# A Nanobody on Aminoglycoside Phosphotransferase, Mutation by Mutation

The target is aminoglycoside phosphotransferase from Streptomyces, and the binder is a nanobody.

Target sequence: MALPRPAEEERVALCEWLTANGIDPNTVPLHSELSIVDGVIRFEQYILTDDGHKQVDPEHRDTAWTRNATAPCTVAPPAELNIATT

Starting nanobody sequence: QVQLVESGGGLVQAGGSLRLSCAASGITVSPYYMAWYRQDPGKQRALVARILSFGTTYYDDSVKGRFTISRDNAKNTVHLQMNSLKPEDTAVYYCNALLFLMGEEYWGQGTQVTVSS

The structures and binding outcomes described here are all computed, drawn from predicted interfaces, and none has been measured.

## The CDR1 tyrosine and the tip of CDR3

Per the model, p.Tyr33Val probably lowers affinity for the target. Position 33 (residues are numbered sequentially along each chain) lies in CDR1. In the starting design, Tyr33 hydrogen-bonds to the target's Asp24 and rests against Asp24, Asn26, Leu48 and Gly52. The model cannot place Val33 reliably, so its new contacts are unknown. Valine has neither an aromatic ring nor a polar group, which probably costs it the tyrosine's role. The starting design remains the best design so far.

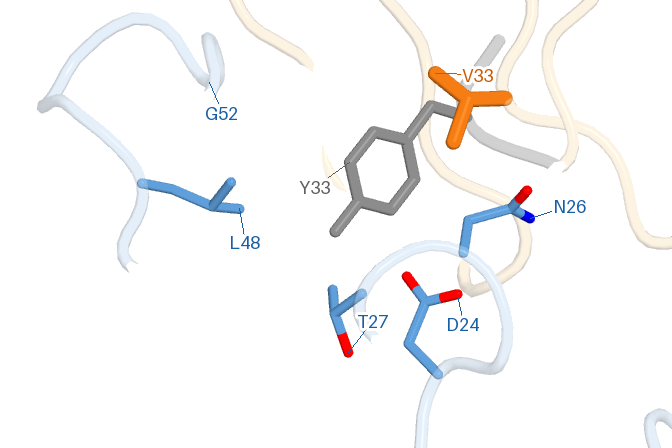
Close-up of p.Tyr33Val, with the old side chain in gray, the new one in orange and the target's Asp24, Asn26, Leu48 and Gly52 among the residues in blue. The close-ups each come from a single predicted structure, whose polar contacts are dashed; the text follows the consensus of the predictions, so the two can differ.

The p.Phe100Thr + p.Leu101Met mutant is predicted to lose affinity for the target. Both positions are in CDR3. Phe100 makes a backbone hydrogen bond to the target's Asn26 and lies against Asn26, His53 and Lys54, while Leu101 sits among Leu14, Cys15, Pro25 and Val28. Neither replacement is placed with confidence. Threonine is much smaller than phenylalanine and probably covers less of the surface, but the two mutations cannot be separated here. The starting design stays in place.

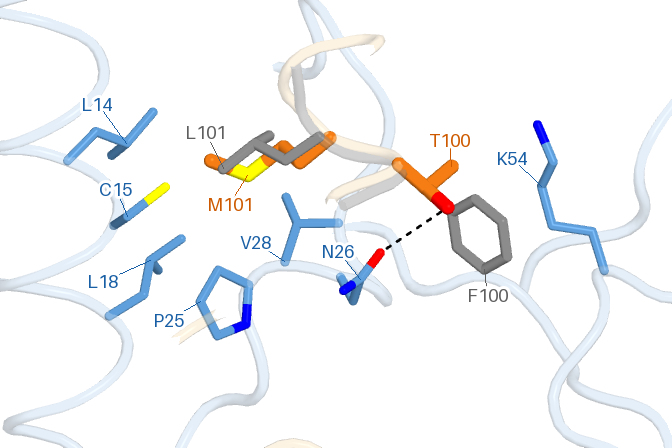
Close-up of p.Phe100Thr and p.Leu101Met near the target's Leu14, Cys15, Pro25, Asn26, Val28 and Lys54.

In the p.Ser53Gln + p.Phe100Ser + p.Glu104Gln mutant, the modelled interaction with the target is weakened. In the starting design, Ser53 of CDR2 hydrogen-bonds to the target's Asp24, Phe100 has the contacts just described, and Glu104 of CDR3 forms a salt bridge with Arg11. The new side chains have no dependable placement. Glutamine is uncharged, so it cannot keep that salt bridge, and this may be part of the loss; the share of each mutation is unknown. The starting design is still the best design so far.

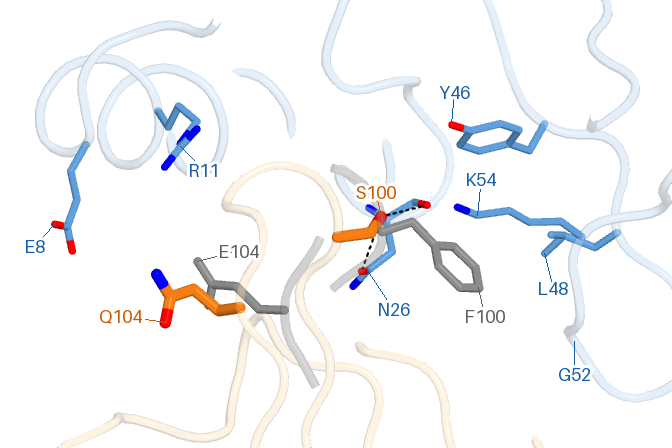
Close-up of p.Phe100Ser and p.Glu104Gln near the target's Glu8, Arg11, Asn26 and Lys54.

For the p.Leu99Asn + p.Met102Leu + p.Gly103Glu mutant, predicted affinity relative to the best design so far rises. All three positions are in CDR3. Leu99 rests on the target's Asn26, whereas Asn99 only grazes Cys15 and Asn26. Met102 lies against Arg11, and Leu102 reaches both Arg11 and Val12. Gly103 has no steady contact, but Glu103 forms a salt bridge with Arg5 and lies against Leu30. A backbone hydrogen bond from Leu98 to Asn26 disappears. The new pairing of opposite charges at Glu103 is a plausible source of the gain, though no single mutation can claim it. This mutant becomes the best design so far.

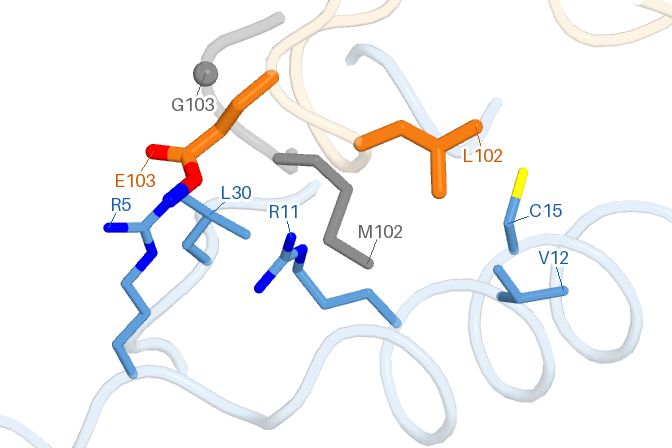
Close-up of p.Met102Leu and p.Gly103Glu near the target's Arg5, Arg11, Val12, Cys15 and Leu30.

## CDR2 and its CDR1 neighbors

The p.Ser53Val mutant looks like a better binder than the best design so far, according to the prediction. In the current model, Ser53 of CDR2 hydrogen-bonds to the target's Asn26. Val53 gives up that bond and rests against Asp24 instead. Valine is larger and more hydrophobic than serine, so better burial probably outweighs the lost hydrogen bond. The mutation is carried forward, and Val53 joins Asn99, Leu102 and Glu103.

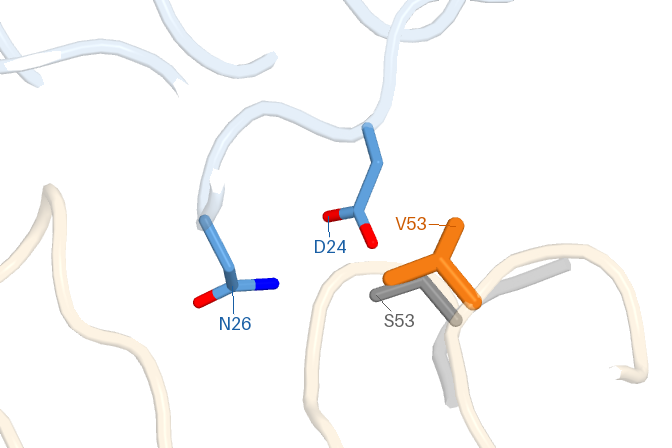
Close-up of p.Ser53Val near the target's Asp24 and Asn26.

The predicted affinity conferred by p.Tyr33Gln + p.Leu98Asp trails that of the best design so far. Tyr33 hydrogen-bonds to the target's Asp24 and lies against Asp24 and Asn26. Gln33 keeps Asn26 and hydrogen-bonds to the backbone of Gly52, but loses Asp24. In CDR3, residue 98 only grazes Asn26 before and after. Glu103 also loses its contact with Leu30. Glutamine has no aromatic ring, which probably matters, but this pair leaves the effect of Asp98 open. Nothing is carried forward.

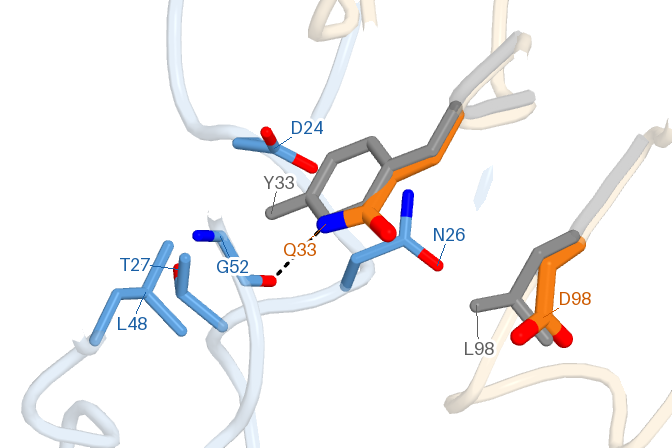
Close-up of p.Tyr33Gln and p.Leu98Asp near the target's Asp24, Asn26, Leu48 and Gly52.

Per the model, p.Tyr33Gln on its own probably lowers affinity for the target. The contact changes match those of the pair: Asp24 is lost, a hydrogen bond to the backbone of Gly52 is gained, and Glu103 leaves Leu30. Glutamine at position 33 is therefore enough for a predicted loss without Asp98. A new polar contact apparently does not make up for the missing tyrosine. The best design so far keeps Tyr33.

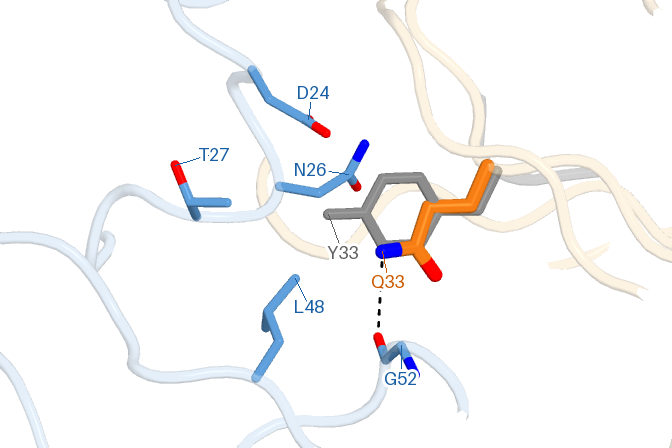
Close-up of p.Tyr33Gln alone near the target's Asp24, Asn26, Leu48 and Gly52.

The p.Tyr33Trp mutant is predicted to keep roughly the affinity of the best design so far. Trp33 retains the hydrogen bond to the target's Asp24 and the contacts with Asp24 and Asn26, and adds Leu48. Val53 gains a backbone hydrogen bond to Asp24. Against this, Leu47 in the framework leaves Asp51, and Arg50 in CDR2 loses its hydrogen bond to the backbone of Asp51. Tryptophan, like tyrosine, is aromatic with a polar group, which probably explains why it is tolerated. With no predicted gain, Tyr33 stays.

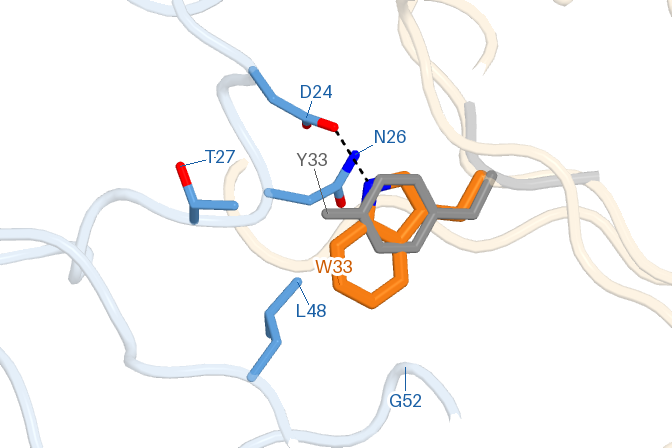
Close-up of p.Tyr33Trp near the target's Asp24, Asn26, Leu48 and Gly52.

In the p.Pro31Ile + p.Tyr33Gln + p.Leu52Lys mutant, the modelled interaction with the target is about preserved. In CDR1, Pro31 touches the target's Cys15 and makes a backbone hydrogen bond to Asn26; Ile31 touches Cys15 and Glu16 without that bond. Gln33 behaves as before. Lys52 in CDR2 grazes more residues than Leu52 did, Asp50 among them. Val53 gains Pro25, while Glu103 loses its salt bridge with Arg5. Since Gln33 alone is predicted to be harmful, Ile31, Lys52 or both probably compensate, but which one is unclear. The best design so far is unchanged.

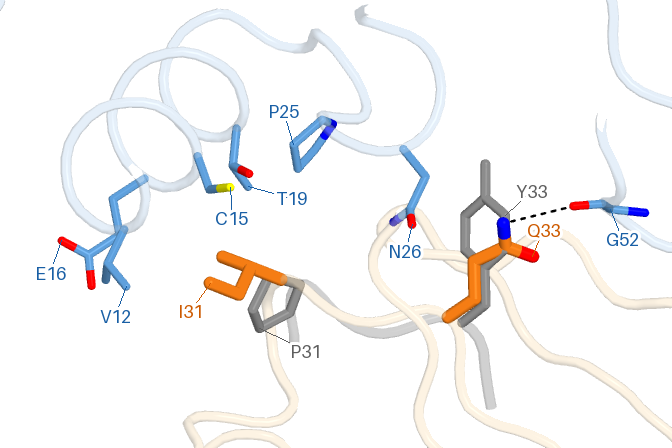
Close-up of p.Pro31Ile and p.Tyr33Gln near the target's Cys15, Glu16, Thr19, Asn26 and Gly52.

For the p.Tyr58Arg mutant, predicted affinity relative to the best design so far falls sharply. Tyr58, in CDR2, lies against the target's Asp50, Asp51 and Gly52. Arg58 hydrogen-bonds to the backbone of Asp50 and rests against that residue, but no longer touches Asp51 or Gly52. Glu103 also leaves Leu30. A positive charge beside two aspartates sounds favorable, yet it probably does not replace the tyrosine's broad aromatic surface. The contacts alone do not fully account for so large a loss. Tyr58 stays.

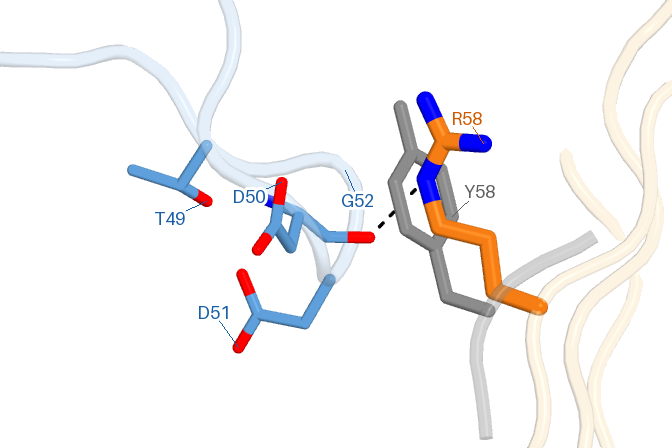
Close-up of p.Tyr58Arg near the target's Thr49, Asp50, Asp51 and Gly52.

## CDR3 against the target's helices

The p.Phe100Trp + p.Leu101Trp + p.Glu103Tyr mutant looks like a much worse binder than the best design so far, per the model. Trp100 keeps the contacts of Phe100 with the target's Asn26 and Lys54. Trp101 spreads across Arg11, Leu14, Leu18, Pro25, Val28 and Leu30, but loses Cys15 and the backbone hydrogen bond to Arg11. Tyr103 touches Arg11 and Leu30 without the salt bridge to Arg5. The lost charge pairing may contribute, though the mutations cannot be ranked. None is kept.

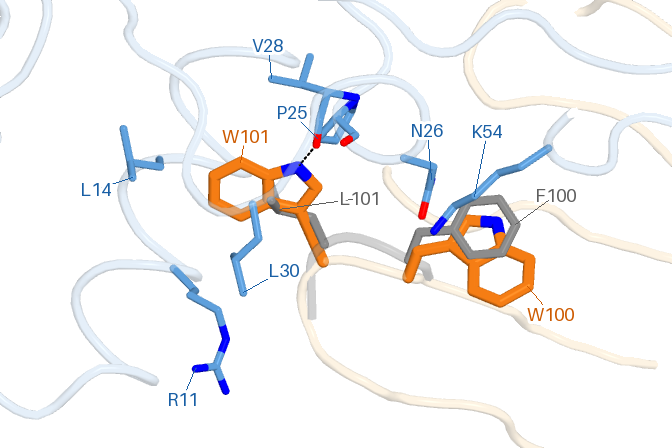
Close-up of p.Phe100Trp and p.Leu101Trp near the target's Arg11, Leu14, Pro25, Asn26, Val28, Leu30 and Lys54.

The predicted affinity conferred by p.Thr56Asn + p.Asn99Ser + p.Glu103Gly trails that of the best design so far. Residue 56, in CDR2, has no steady target contact in either version. Ser99 grazes the target's Asn26 but not Cys15. Gly103 loses both the salt bridge with Arg5 and the contact with Leu30. Elsewhere, Val53 gains Pro25, Leu98 regains a backbone hydrogen bond to Asn26, and Pro31 loses one. Glycine has no side chain to pair with an arginine, a likely but unisolated reason for the loss. Glu103 remains.

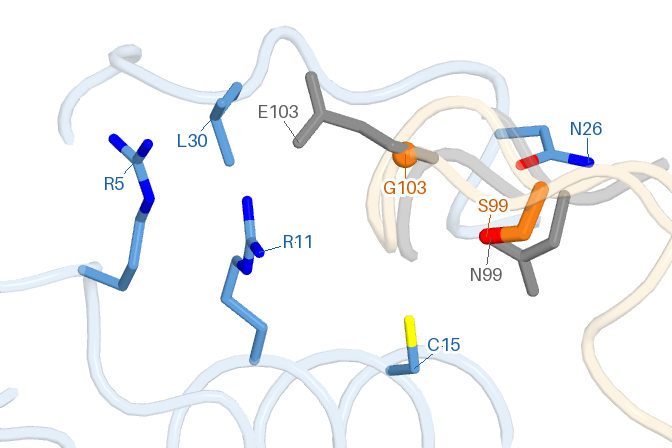
Close-up of p.Asn99Ser and p.Glu103Gly near the target's Arg5, Arg11, Cys15, Asn26 and Leu30.

Per the model, p.Val53Tyr + p.Glu103Trp probably lowers affinity for the target by a large margin. Tyr53 touches the target's Thr19, Asp24 and Pro25, more than Val53 does. Trp103 rests against Arg11 and Leu30 but ends the salt bridge with Arg5. Meanwhile Pro31 leaves Cys15 and Phe54 leaves Thr19. The added bulk may crowd these neighbors, but the two mutations are not separated. The best design so far keeps Val53 and Glu103.

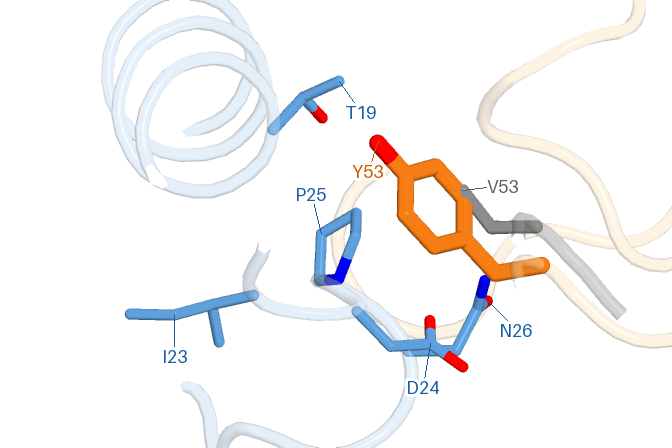
Close-up of p.Val53Tyr near the target's Thr19, Ile23, Asp24, Pro25 and Asn26.

The p.Asn99Gln mutant is predicted to lose affinity for the target. Asn99 only grazes the target's Cys15 and Asn26, whereas Gln99 hydrogen-bonds to Asn26 and rests against it. Leu98 also gains a backbone hydrogen bond to Asn26. In exchange, Pro31 loses its own backbone bond to Asn26, and Leu101 loses Pro25. The longer side chain probably improves its own contact at its neighbors' expense. Asn99 stays.

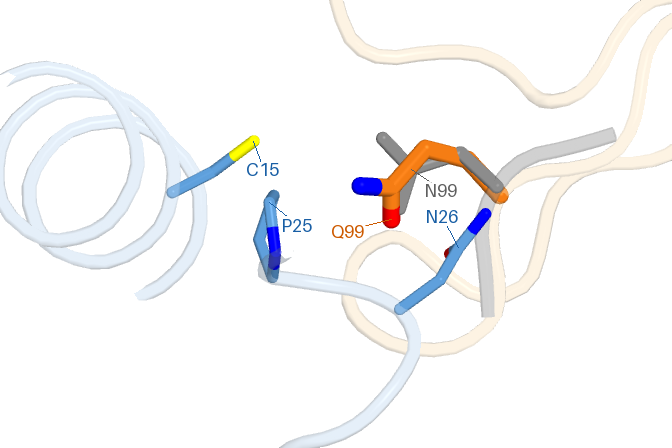
Close-up of p.Asn99Gln near the target's Cys15, Pro25 and Asn26.

In the p.Leu101Phe mutant, the modelled interaction with the target is weakened. Leu101 makes a backbone hydrogen bond to the target's Arg11 and sits among Leu14, Cys15, Pro25 and Leu30. Phe101 keeps those four neighbors and adds Arg11, Leu18 and Val28, but the backbone bond is gone. The larger ring may fit this hydrophobic site less comfortably, despite touching more of it. Leu101 is retained.

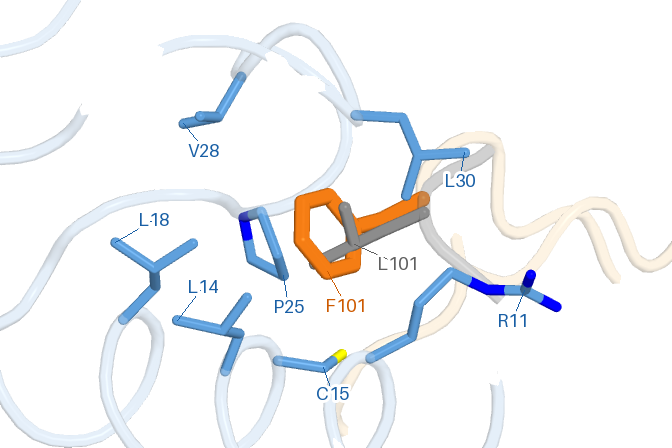
Close-up of p.Leu101Phe near the target's Arg11, Leu14, Cys15, Leu18, Pro25, Val28 and Leu30.

## Where the three loops meet

For the p.Tyr33Lys + p.Phe54Asn + p.Phe100Thr mutant, predicted affinity relative to the best design so far falls steeply. Tyr33 and Phe100 have the contacts already described, and Phe54 in CDR2 lies against the target's Thr19, Gly22, Ile23 and Asp24. The model places none of the replacements reliably. Three aromatic rings are lost at once, which probably strips away much of the hydrophobic contact, but no position can be singled out. All three aromatics stay.

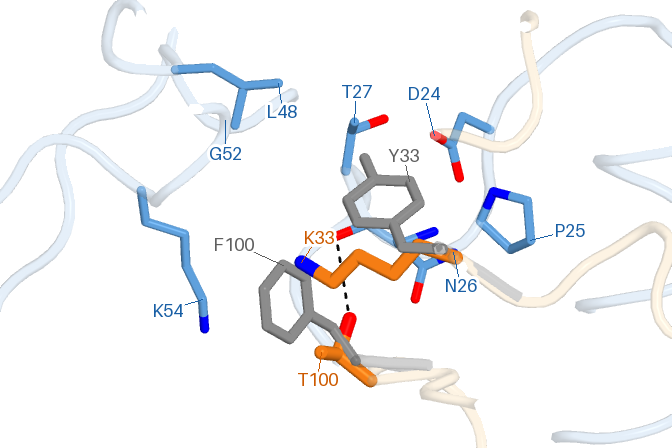
Close-up of p.Tyr33Lys and p.Phe100Thr near the target's Asp24, Asn26, Leu48, Gly52 and Lys54.

The p.Thr28Arg + p.Pro31Ile mutant looks like a better binder than the best design so far, again by prediction. Both positions are in CDR1. Thr28 has no steady contact, while Arg28 grazes the target's Glu16. Ile31 keeps both the contact with Cys15 and the backbone hydrogen bond to Asn26. Val53 gains Pro25, but Tyr58 leaves Asp50 and Glu103 loses its salt bridge with Arg5. Arginine's charge is opposite to that of Glu16, which may help, although the contacts explain the gain only in part. Both mutations are carried forward.

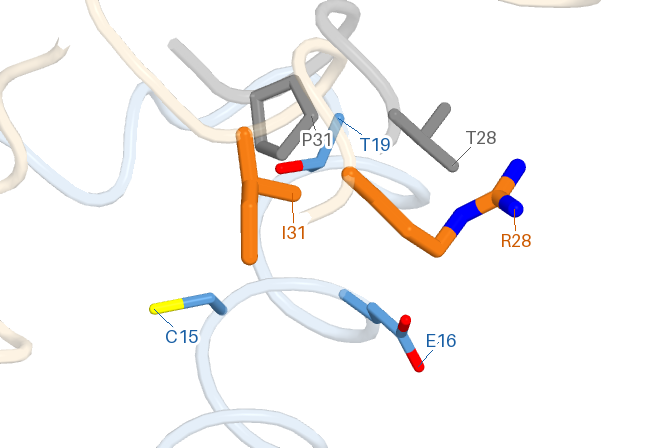
Close-up of p.Thr28Arg and p.Pro31Ile near the target's Cys15, Glu16 and Thr19.

The predicted affinity conferred by p.Asn99His + p.Leu101Met + p.Glu103Phe falls far below that of the best design so far. In the current model, Glu103 forms its salt bridge with the target's Arg11 and also touches Leu30. Phe103 keeps only Leu30. His99 rests against Asn26, and Met101 gains Leu18 and Val28 but loses Pro25 and the backbone hydrogen bond to Arg11. Ile31 also leaves Cys15. Losing the negative charge beside Arg11 probably hurts, though it is one change among three. Nothing is carried forward.

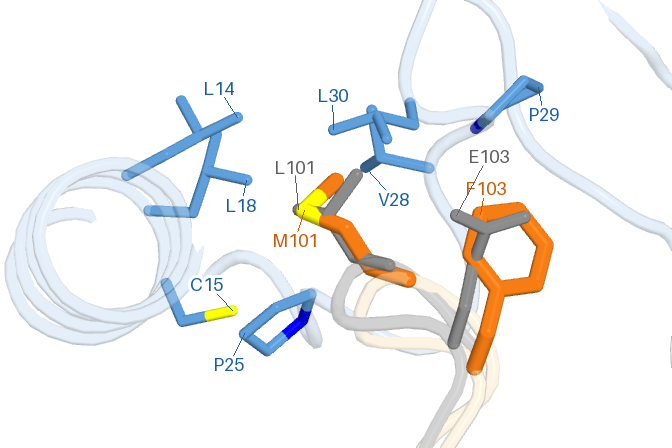
Close-up of p.Leu101Met and p.Glu103Phe near the target's Leu14, Cys15, Leu18, Pro25, Val28 and Leu30.

Per the model, p.Tyr33Trp + p.Phe54Met + p.Asn99Leu probably lowers affinity for the target, and by a wide margin. Trp33 keeps its hydrogen bond to the target's Asp24 but loses Gly52. Met54 holds Thr19 and Gly22 but not Ile23 or Asp24. Leu99 rests against Cys15, Pro25 and Asn26, while Leu101 leaves Pro25. Ile31 loses its backbone bond to Asn26, and Arg50 loses its bond to the backbone of Asp51. Methionine lacks phenylalanine's ring, a possible factor, but the trio hides the individual effects. The best design so far stands.

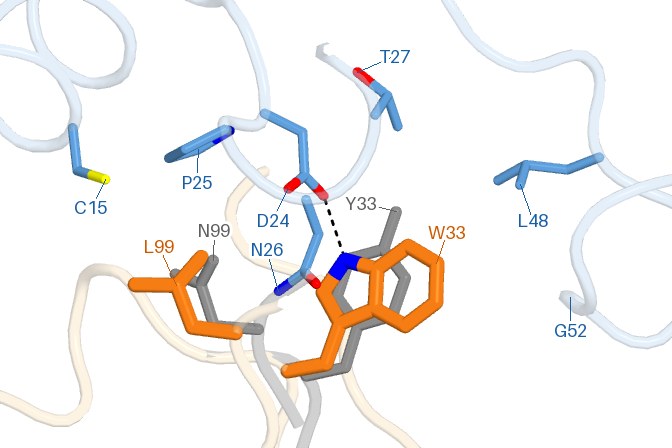
Close-up of p.Tyr33Trp and p.Asn99Leu near the target's Cys15, Asp24, Pro25, Asn26, Leu48 and Gly52.

The overall best is therefore the design carrying Arg28, Ile31, Val53, Asn99, Leu102 and Glu103, with a predicted affinity far above that of the starting nanobody.

Final nanobody sequence: QVQLVESGGGLVQAGGSLRLSCAASGIRVSIYYMAWYRQDPGKQRALVARILVFGTTYYDDSVKGRFTISRDNAKNTVHLQMNSLKPEDTAVYYCNALNFLLEEEYWGQGTQVTVSS

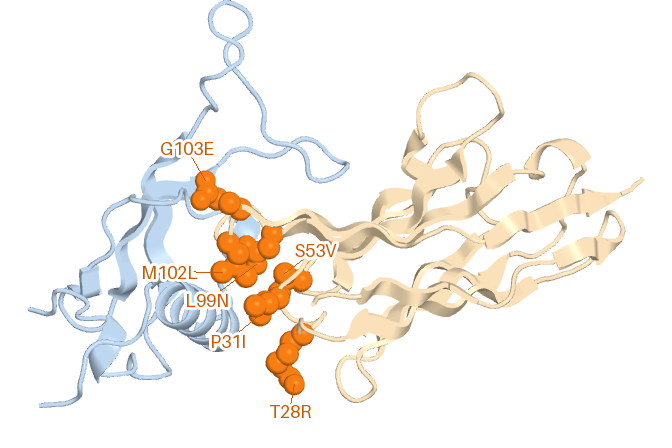
The whole final complex, with the target in pale blue, the binder in pale orange and the side chains that differ from the start shown as orange spheres.

## What this target wants from a binder

Around the target's Asp24 and Asn26, the predictions favor an aromatic residue with a polar group at binder position 33. Tyrosine serves well and tryptophan alone does about as well, while valine and glutamine alone are predicted to be worse. Beside it, a compact hydrophobic valine at 53 is favored over serine. Phe54 and Phe100 appear worth keeping, but their replacements were tried only in combinations.

Near Asp50 and Asp51, tyrosine at 58 is strongly preferred to arginine, so matching charge alone is not a safe guide. Against the hydrophobic helix surface, leucine at 101 is favored over phenylalanine; methionine and tryptophan appeared only in losing combinations. Asn99 is preferred to glutamine, even though glutamine makes more contact itself.

A glutamate at 103 suits the arginines at 5 and 11, and every mutant that replaced it is predicted to be worse, always alongside other changes. Leu102 arrived with it, and Arg28 arrived with Ile31, so their separate value is unknown. Glu104 is also unsettled: in the final model it lies close to the target's Glu8, a like charge.

What the predictions advise against is losing the aromatic at 33 or 58, giving up the negative charge at 103, and adding bulk merely to touch more of the target.